User: The target is succinate dehydrogenase flavin-adding protein, the antitoxin of the CptAB toxin-antitoxin system, from a Hyphomicrobiales bacterium.

Target sequence: MIKNLPDTQNRRKRVLWRARHRGMKEMDLMLGRYAEQNLAGMNEAQLTEFETILEVSDALLLDWLTGKSETPDDFQTVMFTQIKSQSFLTSDYKKL

Starting antibody Fv, with heavy (HC) and light (LC) chains each numbered sequentially: VH: EVQLLESGGGLVQPGGSLRLSCAASGFTNNNLSMNWVRQAPGKGLEWVSSITGLGNKIYYADSLKGRFTISRDNSKNTLYLQMNSLRAEDTAVYYCARVDLENRLIWGQGTLVTVSS VL: QSVLTQPPSASGTPGQRVTISCTGTSSNNIGRQIVSWYQQLPGTAPKLLIYGDKPADSGVPNRFSGSKSGTSASLAISGLRSEDFADYYCGTRDSSTRAQVFGGGTRLEIK

Modelled complex:
């Protein structure tokens, strides 16, 4: 089984594709831009964190970004704050 | 498919210590919050402690007064609860509970801790 | 530790409808939080039954429903069956302390 091999080059390609192909334009831009800028420099733990963020639905991410729902503690992280800075869905200053 | 299995319960004297474990399996991600919740015999559910997926935020119920320590090992998908200075009122079934991406709790089957002379 | 109030018991006969209330001490505990309902069958672990106004998964019968108004939430069970004999807990998360908060539980008896 090719999946789960410790080949970070193939893993990073899959992660980049997933980040760019969400279906909602703003999410594609937000997650895709962050991946393009940062993916090469991520260590194993950071890749796992980013993959977890990619599993969140666009509807739920939108609710967090707009404040309709509170962002859970699991996503009140440096990485997610950096990702949110790529979005125009909120004009608020970061660091809440 | 997804499962949480607690272990490490047993009979212990007051003042003693126990370490509980919770093995998680079948989850597609392992960076989500886990909880310990206990239930004394014939009583309701009482939250004990929480730890975030990254392990960077930890919370305890005030009633524990620093006697318990939550930790996790994400390489083993395992949650721990170190319980020290145990008292009779700590007798309970201890449940492991994990949030999913929708912030819903998924429960283990529990492990019984009995603190008695 | 509970700030959520439930009646200690409820009862009904097969086929009837029963509601179980869950009342918070302030609107911030209920009014802005998603309320979960857990079913605990005798001798088993709690299981998420209702999350907000939605069933936890496709295995939850549609005769279970949740609702919320003001500082109160309700679990409604229609078409009662003998297998519904259980303890039912409401729960929410306190956003300031990050504690999971549970009601005291309601024992549902089917007569």
């Amino acid at each position: 089984m090719i999946k789960n091999l410790p080949d970070t080059q193939n893993r990073r390609k899959r992660v980049l594709w997933r980040a760019r192909h969400r279906g909602m334009k703003e999410m594609d831009l937000m997650l895709g831009r962050y991946a393009e800028q940062n993916l090469a420099g991520m260590n194993e733990a950071q890749l796992t964190e980013f993959e977890t963020i990619l599993e969140v639905s666009d509807a739920l991410l939108l609710d967090w970004l707009t404040g309709k729902s509170e962002t859970p503690d699991d996503f009140q992280t440096v990485m997610f704050t950096q990702i949110k800075s790529q979005s125009f869905l909120t004009s608020d200053y970061k660091k809440l | 498919e997804v499962q949480l299995l607690e272990s490490g319960g047993g009979l212990v004297q007051p003042g003693g210590s126990l370490r509980l474990s919770c093995a998680a399996s079948g989850f597609t991600n392992n960076n989500l919050s886990m909880n310990w919740v206990r239930q004394a015999p014939g009583k309701g559910l009482e939250w004990v402690s929480s730890i975030t997926g990254l392990g960077n935020k930890i919370y305890y119920a005030d009633s524990l007064k620093g006697r318990f320590t939550i930790s996790r090992d994400n390489s083993k998908n395992t949650l721990y609860l170190q319980m020290n200075s145990l008292r009779a009122e700590d007798t309970a079934v201890y449940y492991c509970a994990r949030v999913d991406l929708e912030n819903r709790l998924i429960w283990g089957q529990g492990t019984l801790v009995t603190v008695s002379s | 530790q509970s700030v959520l109030t439930q009646p200690p018991s409820a009862s009904g006969t097969p086929g009837q409808r029963v509601t179980i209330s869950c009342t918070g001490t302030s609107s911030n505990n209920i009014g802005r939080q998603i309320v979960s309902w857990y079913q605990q069958l005798p001798g088993t672990a709690p299981k998420l039954l209702i999350y907000g106004d939605k069933p936890a998964d496709s295995g939850v019968p549609n005769r279970f429903s949740g609702s919320k108004s003001g500082t109160s939430a309700s679990l409604a069970i229609s078409g009662l069956r003998s297998e519904d004999f259980a303890d039912y807990y409401c729960g929410t998360r306190d956003s300031s302390t990050r504690a999971q908060v549970f009601g005291g539980g309601t024992r549902l008896e089917i007569k």

Model: All structures and binding outcomes here are computational predictions, and none has been measured.

User: What does L to M at HC position 101 do? The leucine rests against target E55.

Model: The mutant ranks worse. Methionine reaches target T52, E55, V56 and F75, so the added contacts don't explain the result.

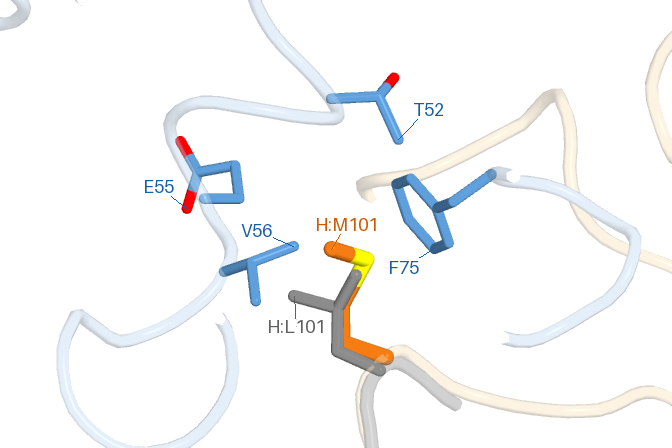
HC L to M at position 101 is shown near target T52, E55, V56 and F75, with the old side chain gray, the new orange and the target blue. Each close-up shows one of several predicted models, with close polar atoms joined by dashes; the text counts only contacts that most of the models share.

User: And L to Y at HC position 54, which lies against target T77?

Model: The predicted effect is negative. Tyrosine leaves T77 and only grazes target T48 and E49, apparently giving up packing for little return.

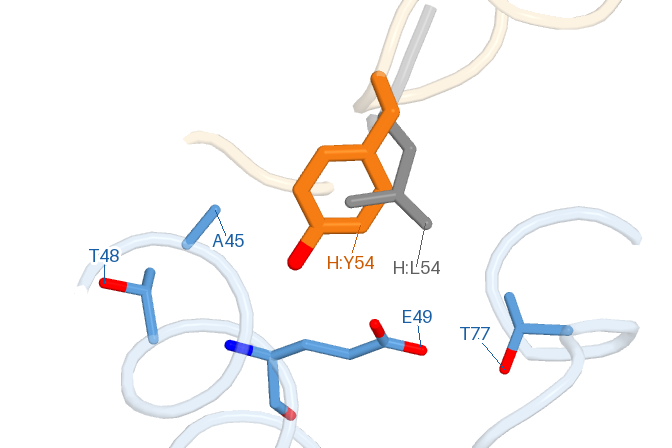
HC L to Y at position 54 appears with target T48, E49 and T77.

User: What about L to Y at HC position 101 with R to N at LC position 98? The leucine touches target E55, and the arginine forms salt bridges with target E70 and D73.

Model: This ranks far worse. Tyrosine skims target E55, V56 and L60, and asparagine hardly reaches D73. HC K57 gains a salt bridge to D73, but losing arginine's charge pairing may cost more. Either mutation could be responsible.

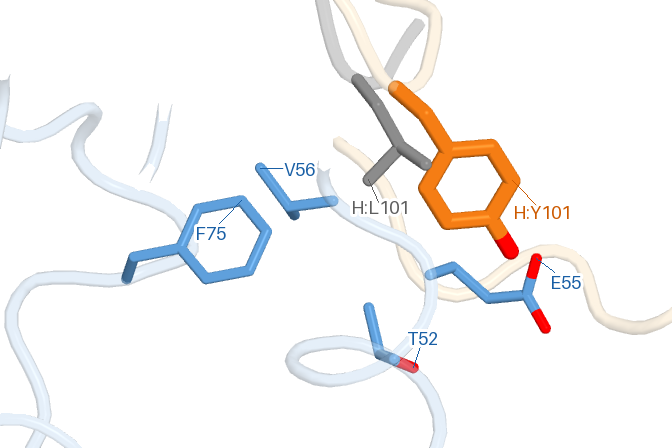
HC L to Y at position 101 is drawn with target T52, E55, V56 and F75.

User: Suppose the HC takes N to F at position 30 and L to W at position 32. N30 has no stable contact, while L32 sits against target D74 and F75.

Model: By the score, that is far inferior. The complex can't be modelled reliably, so crowding by the rings is only a guess.

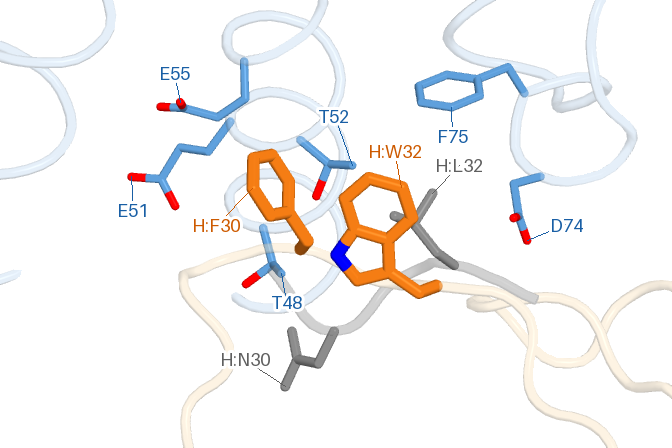
HC N to F at position 30 and L to W at position 32 appear near target T52, E55, D74 and F75.

User: Take these HC mutations together: T to V at position 28, L to F at position 32, S to G at position 33 and G to L at position 53. T28 hydrogen-bonds to target E55, L32 touches target D74 and F75, and S33 and G53 hydrogen-bond to D74.

Model: They are predicted to be very harmful, and the antibody's placement becomes uncertain. Removing two hydrogen-bonding hydroxyls may contribute, but no mutation is isolated.

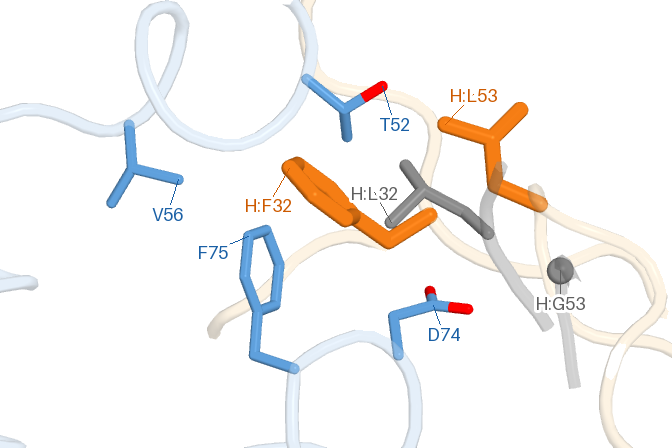
HC L to F at position 32 and G to L at position 53 appear near target D74 and F75.

User: How about N to D at HC position 29? It touches target T52 and hydrogen-bonds to target E55.

Model: It ranks worse. Aspartate holds neither contact, and HC L32 loses target F75, though new hydrogen bonds form elsewhere. E55 probably repels the carboxylate, which also lacks the amide's hydrogen-bond donor.

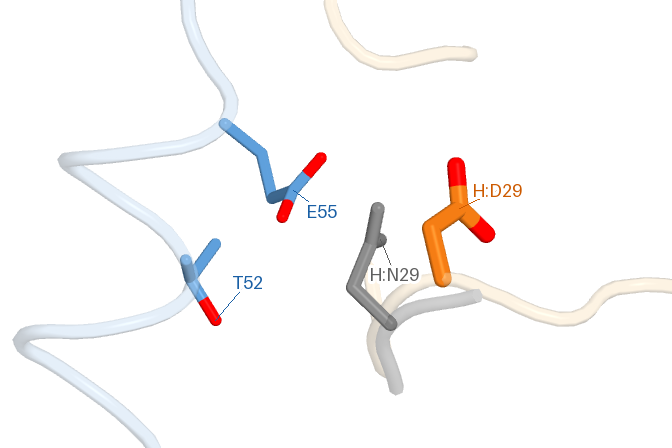
HC N to D at position 29 is shown with target T52 and E55.

User: What if the only mutation is L to R at HC position 32, against target D74 and F75?

Model: The predicted effect is strongly negative, with no dependable binding geometry. Despite the acidic neighbor, this spot seems to need a modest hydrophobic side chain.

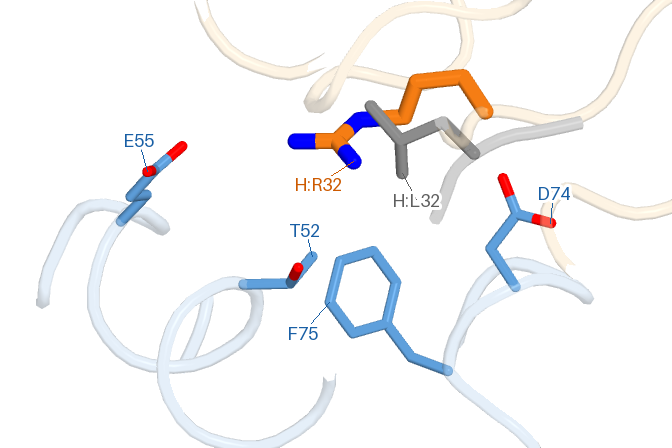
HC L to R at position 32 appears with target T52, E55, D74 and F75.

User: And HC N to V at position 29 plus L to T at position 101? Both contact target E55, and N29 also touches target T52.

Model: The pair ranks far worse. Threonine still meets E55, but valine has no lasting contact and HC T52 leaves target D73. The lost hydrogen bond from N29 may be part of the cost.

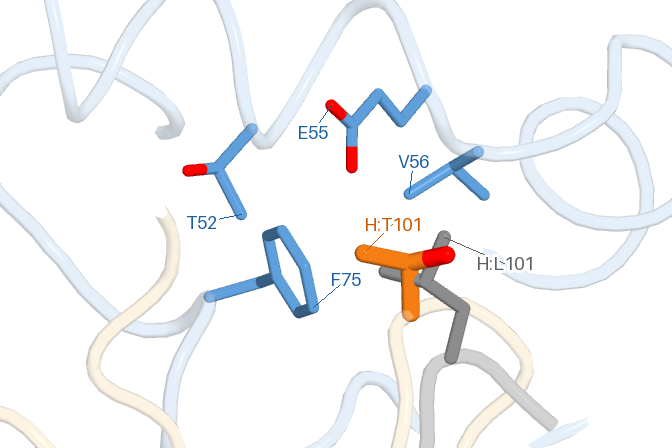
HC L to T at position 101 is drawn with target T52, E55, V56 and F75.

User: What about HC V to H at position 99 and L to V at position 101? V99 brushes target D74, and L101 leans on target E55.

Model: This ranks better and becomes the working design. Histidine makes no consistent contact, and valine keeps E55. HC E102 now hydrogen-bonds to target S57 and touches target L60, although HC L32 loses target F75 and HC T52 loses target D73. The shorter valine may let the loop settle closer, but histidine's share is unknown.

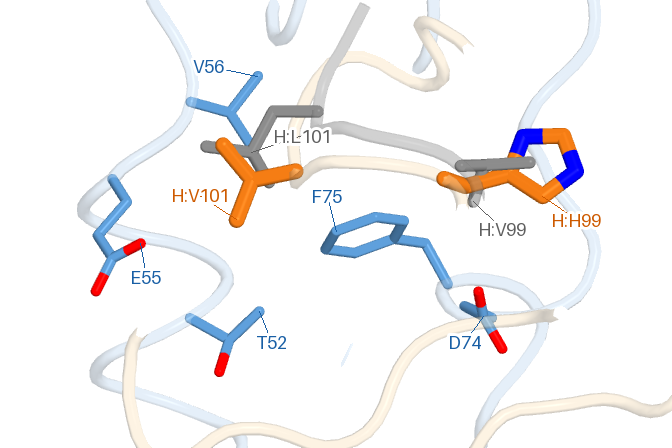
HC V to H at position 99 and L to V at position 101 appear near target E55, V56, D74 and F75.

User: Now add HC L to M at position 32, S to I at position 33 and V to Y at position 101, with LC S to Y at position 95. L32 and S33 engage target D74, V101 touches target E55, and S95 grazes target E70.

Model: The mutant is far inferior by the score, and its docking is unresolved. Extra bulk and the missing S33 hydroxyl are plausible causes.

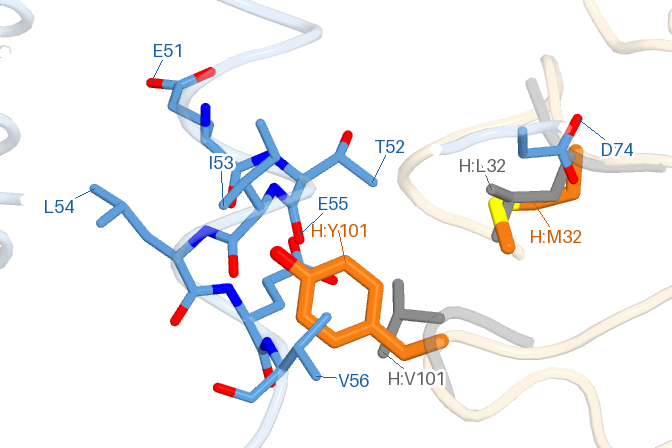
HC L to M at position 32 and V to Y at position 101 are laid onto the earlier pose near target T52, E55 and D74.

User: What does E to D at HC position 102 do? The glutamate touches target V56 and L60 and hydrogen-bonds to target S57.

Model: It is predicted to be helpful and joins the working design. Aspartate keeps L60 and the bond to the S57 backbone, while LC Y51 reaches L60 and HC L32 regains target F75. A shorter acid probably lets its neighbors approach.

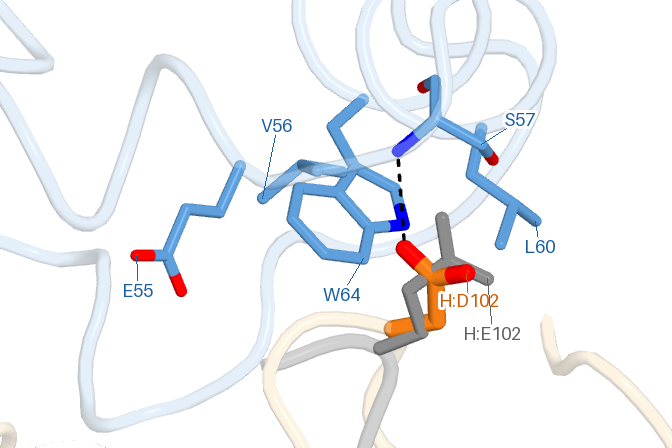
HC E to D at position 102 is shown with target V56, S57 and L60.

User: And HC N to Y at position 29 with LC Q to R at position 33? N29 now just brushes target T48, while Q33 touches and hydrogen-bonds to target E70.

Model: That ranks far worse. Tyrosine lies along target E51, T52 and E55, and arginine forms a salt bridge with E70. However, HC N30 loses its hold on those same T52 and E55 residues, perhaps displaced by the ring.

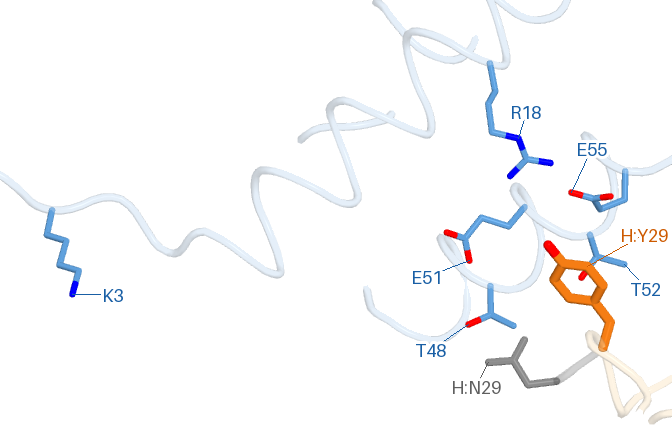
HC N to Y at position 29 appears with target T48, E51, T52 and E55.

User: What about HC D to E at position 102 with LC R to G at position 32? D102 contacts target S57 and L60, and R32 hydrogen-bonds to the backbone of target G67 and E70.

Model: The predicted effect is strongly negative. Glutamate keeps only L60, glycine makes no stable contact, and LC Y51 leaves L60. This fits a preference for aspartate, though the LC losses may also matter.

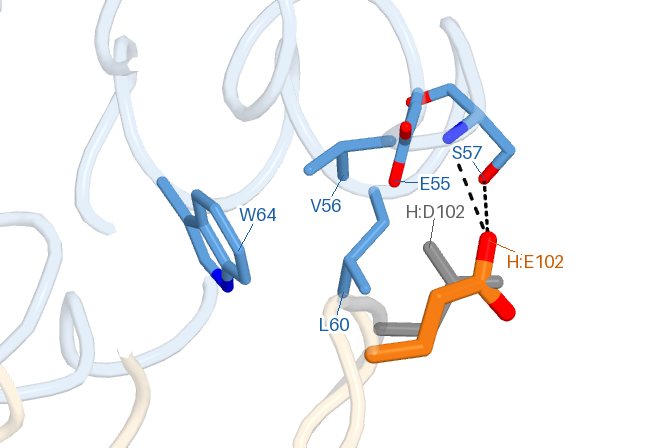
HC D to E at position 102 is drawn with target V56, S57 and L60.

User: How does G to K at HC position 53 fare? Its backbone hydrogen-bonds to target D74.

Model: It is predicted to be harmless, ranking about level, and isn't carried forward. The bond survives, presumably because it needs no side chain, while other contacts come and go.

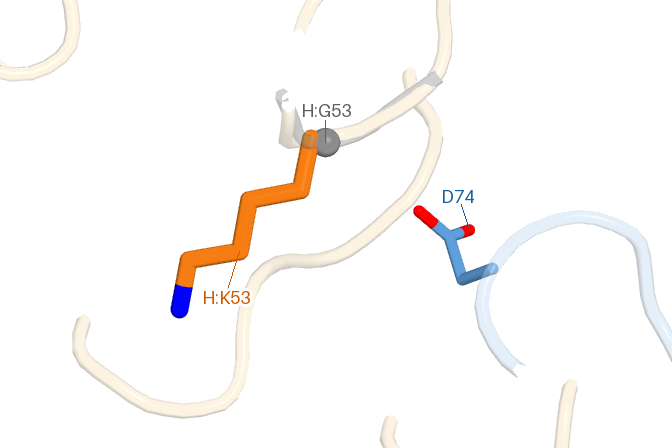
HC G to K at position 53 is shown with target D74.

User: Consider HC N to T at position 29, N to I at position 30 and N to Q at position 103, with LC I to L at position 30. N29 grazes target T48, N30 contacts target T52 and E55, N103 touches target P72, and LC I30 has no stable contact.

Model: This is superior by the score, and all four enter the working design. HC T29 meets target T52, while HC I30 covers target T48, E49 and T52 and bonds to the last through its backbone. HC Q103 spans target W64 and P72, and LC L30 stays unengaged. HC K57 gains a salt bridge to target D73, while LC R32 and Q33 lose hydrogen bonds. Broader packing on the target's helices may explain the gain, but no single mutation can be credited.

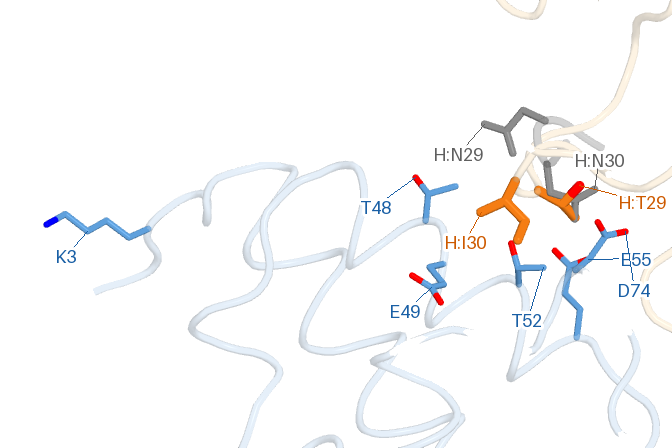
HC N to T at position 29 and N to I at position 30 appear near target T48, E49 and T52.

User: And HC K to H at position 57, V to E at position 101 and D to E at position 102, with LC S to K at position 95? On the target, K57 pairs with D73, V101 touches E55, V56 and F75, D102 holds S57 and L60, and S95 skims E70.

Model: The mutant ranks far worse. The pose shifts, leaving histidine against D73 without a salt bridge, HC E101 against L60, and HC E102 and LC K95 unengaged. HC T29 and I30 also lose contacts. An acid beside target E55 is one likely problem.

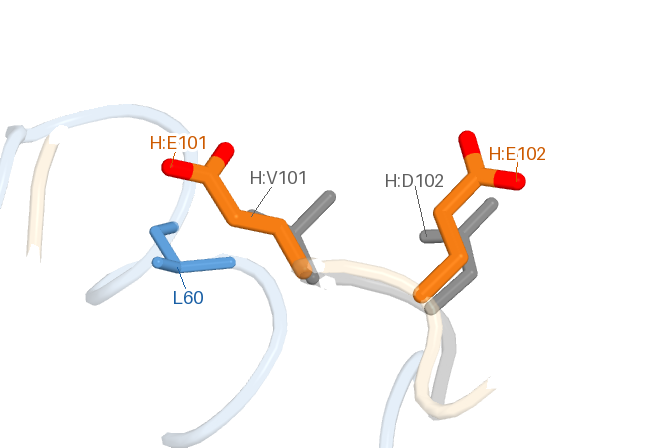
HC V to E at position 101 and D to E at position 102 appear near target L60, with the old binder laid onto the new pose.

User: What about V to L at HC position 101 alone, where valine meets target E55, V56 and F75?

Model: It is predicted to be very harmful. Leucine keeps only E55, HC T29 loses target T52, and HC I30 loses target T48 and E49. The longer side chain seems to hold the neighboring loop away.

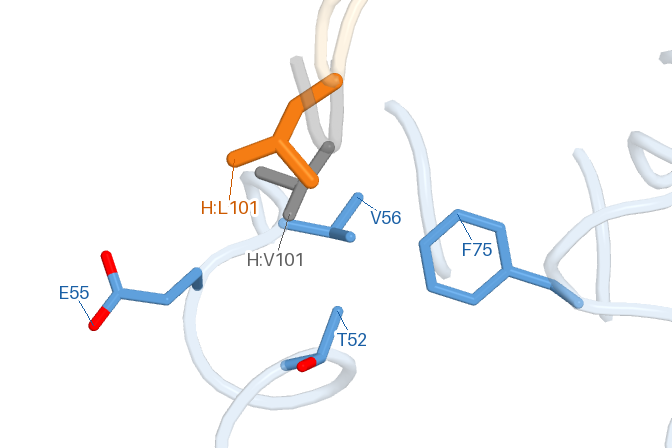
HC V to L at position 101 is shown with target T52, E55, V56 and F75.

User: Which design is best overall, and what does this target want?

Model: The working design, with HC T29, I30, H99, V101, D102 and Q103 and LC L30, ranks far better than the start and has a confidently predicted interface.

Its sequence: VH: EVQLLESGGGLVQPGGSLRLSCAASGFTTINLSMNWVRQAPGKGLEWVSSITGLGNKIYYADSLKGRFTISRDNSKNTLYLQMNSLRAEDTAVYYCARHDVDQRLIWGQGTLVTVSS VL: QSVLTQPPSASGTPGQRVTISCTGTSSNNLGRQIVSWYQQLPGTAPKLLIYGDKPADSGVPNRFSGSKSGTSASLAISGLRSEDFADYYCGTRDSSTRAQVFGGGTRLEIK

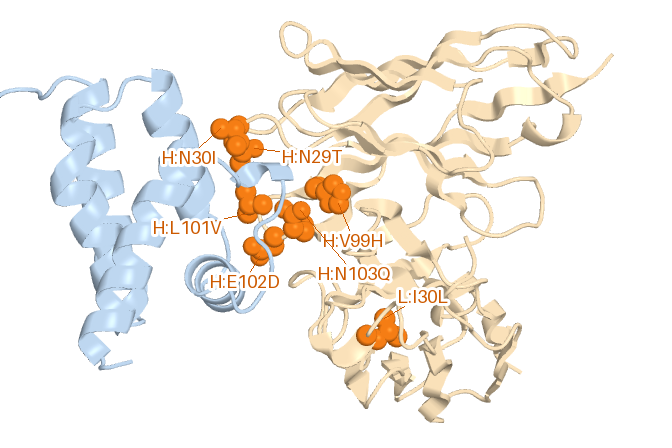
The final complex shows the target in pale blue, the binder in pale orange and the changed side chains as orange spheres.

The predictions favor compact hydrophobic side chains: valine at HC 101 against target E55, V56 and F75, and leucine at HC 32 against target D74 and F75. They also prefer aspartate to glutamate at HC 102, beside target S57 and L60. HC T29 and I30 on the helix around target T52, and HC Q103 on target W64 and P72, are supported only as part of a group.

The acidic target residues E70, D73 and D74 appear to suit positive charges and hydrogen-bond donors, supplied by LC R98 and HC K57, Y59, S33 and the G53 backbone. The predictions argue against longer side chains at HC 101, arginine at HC 32, tyrosine at HC 54 and an acid at HC 29. Every mutant adding an aromatic F, W or Y ranks worse, though most carry other mutations too.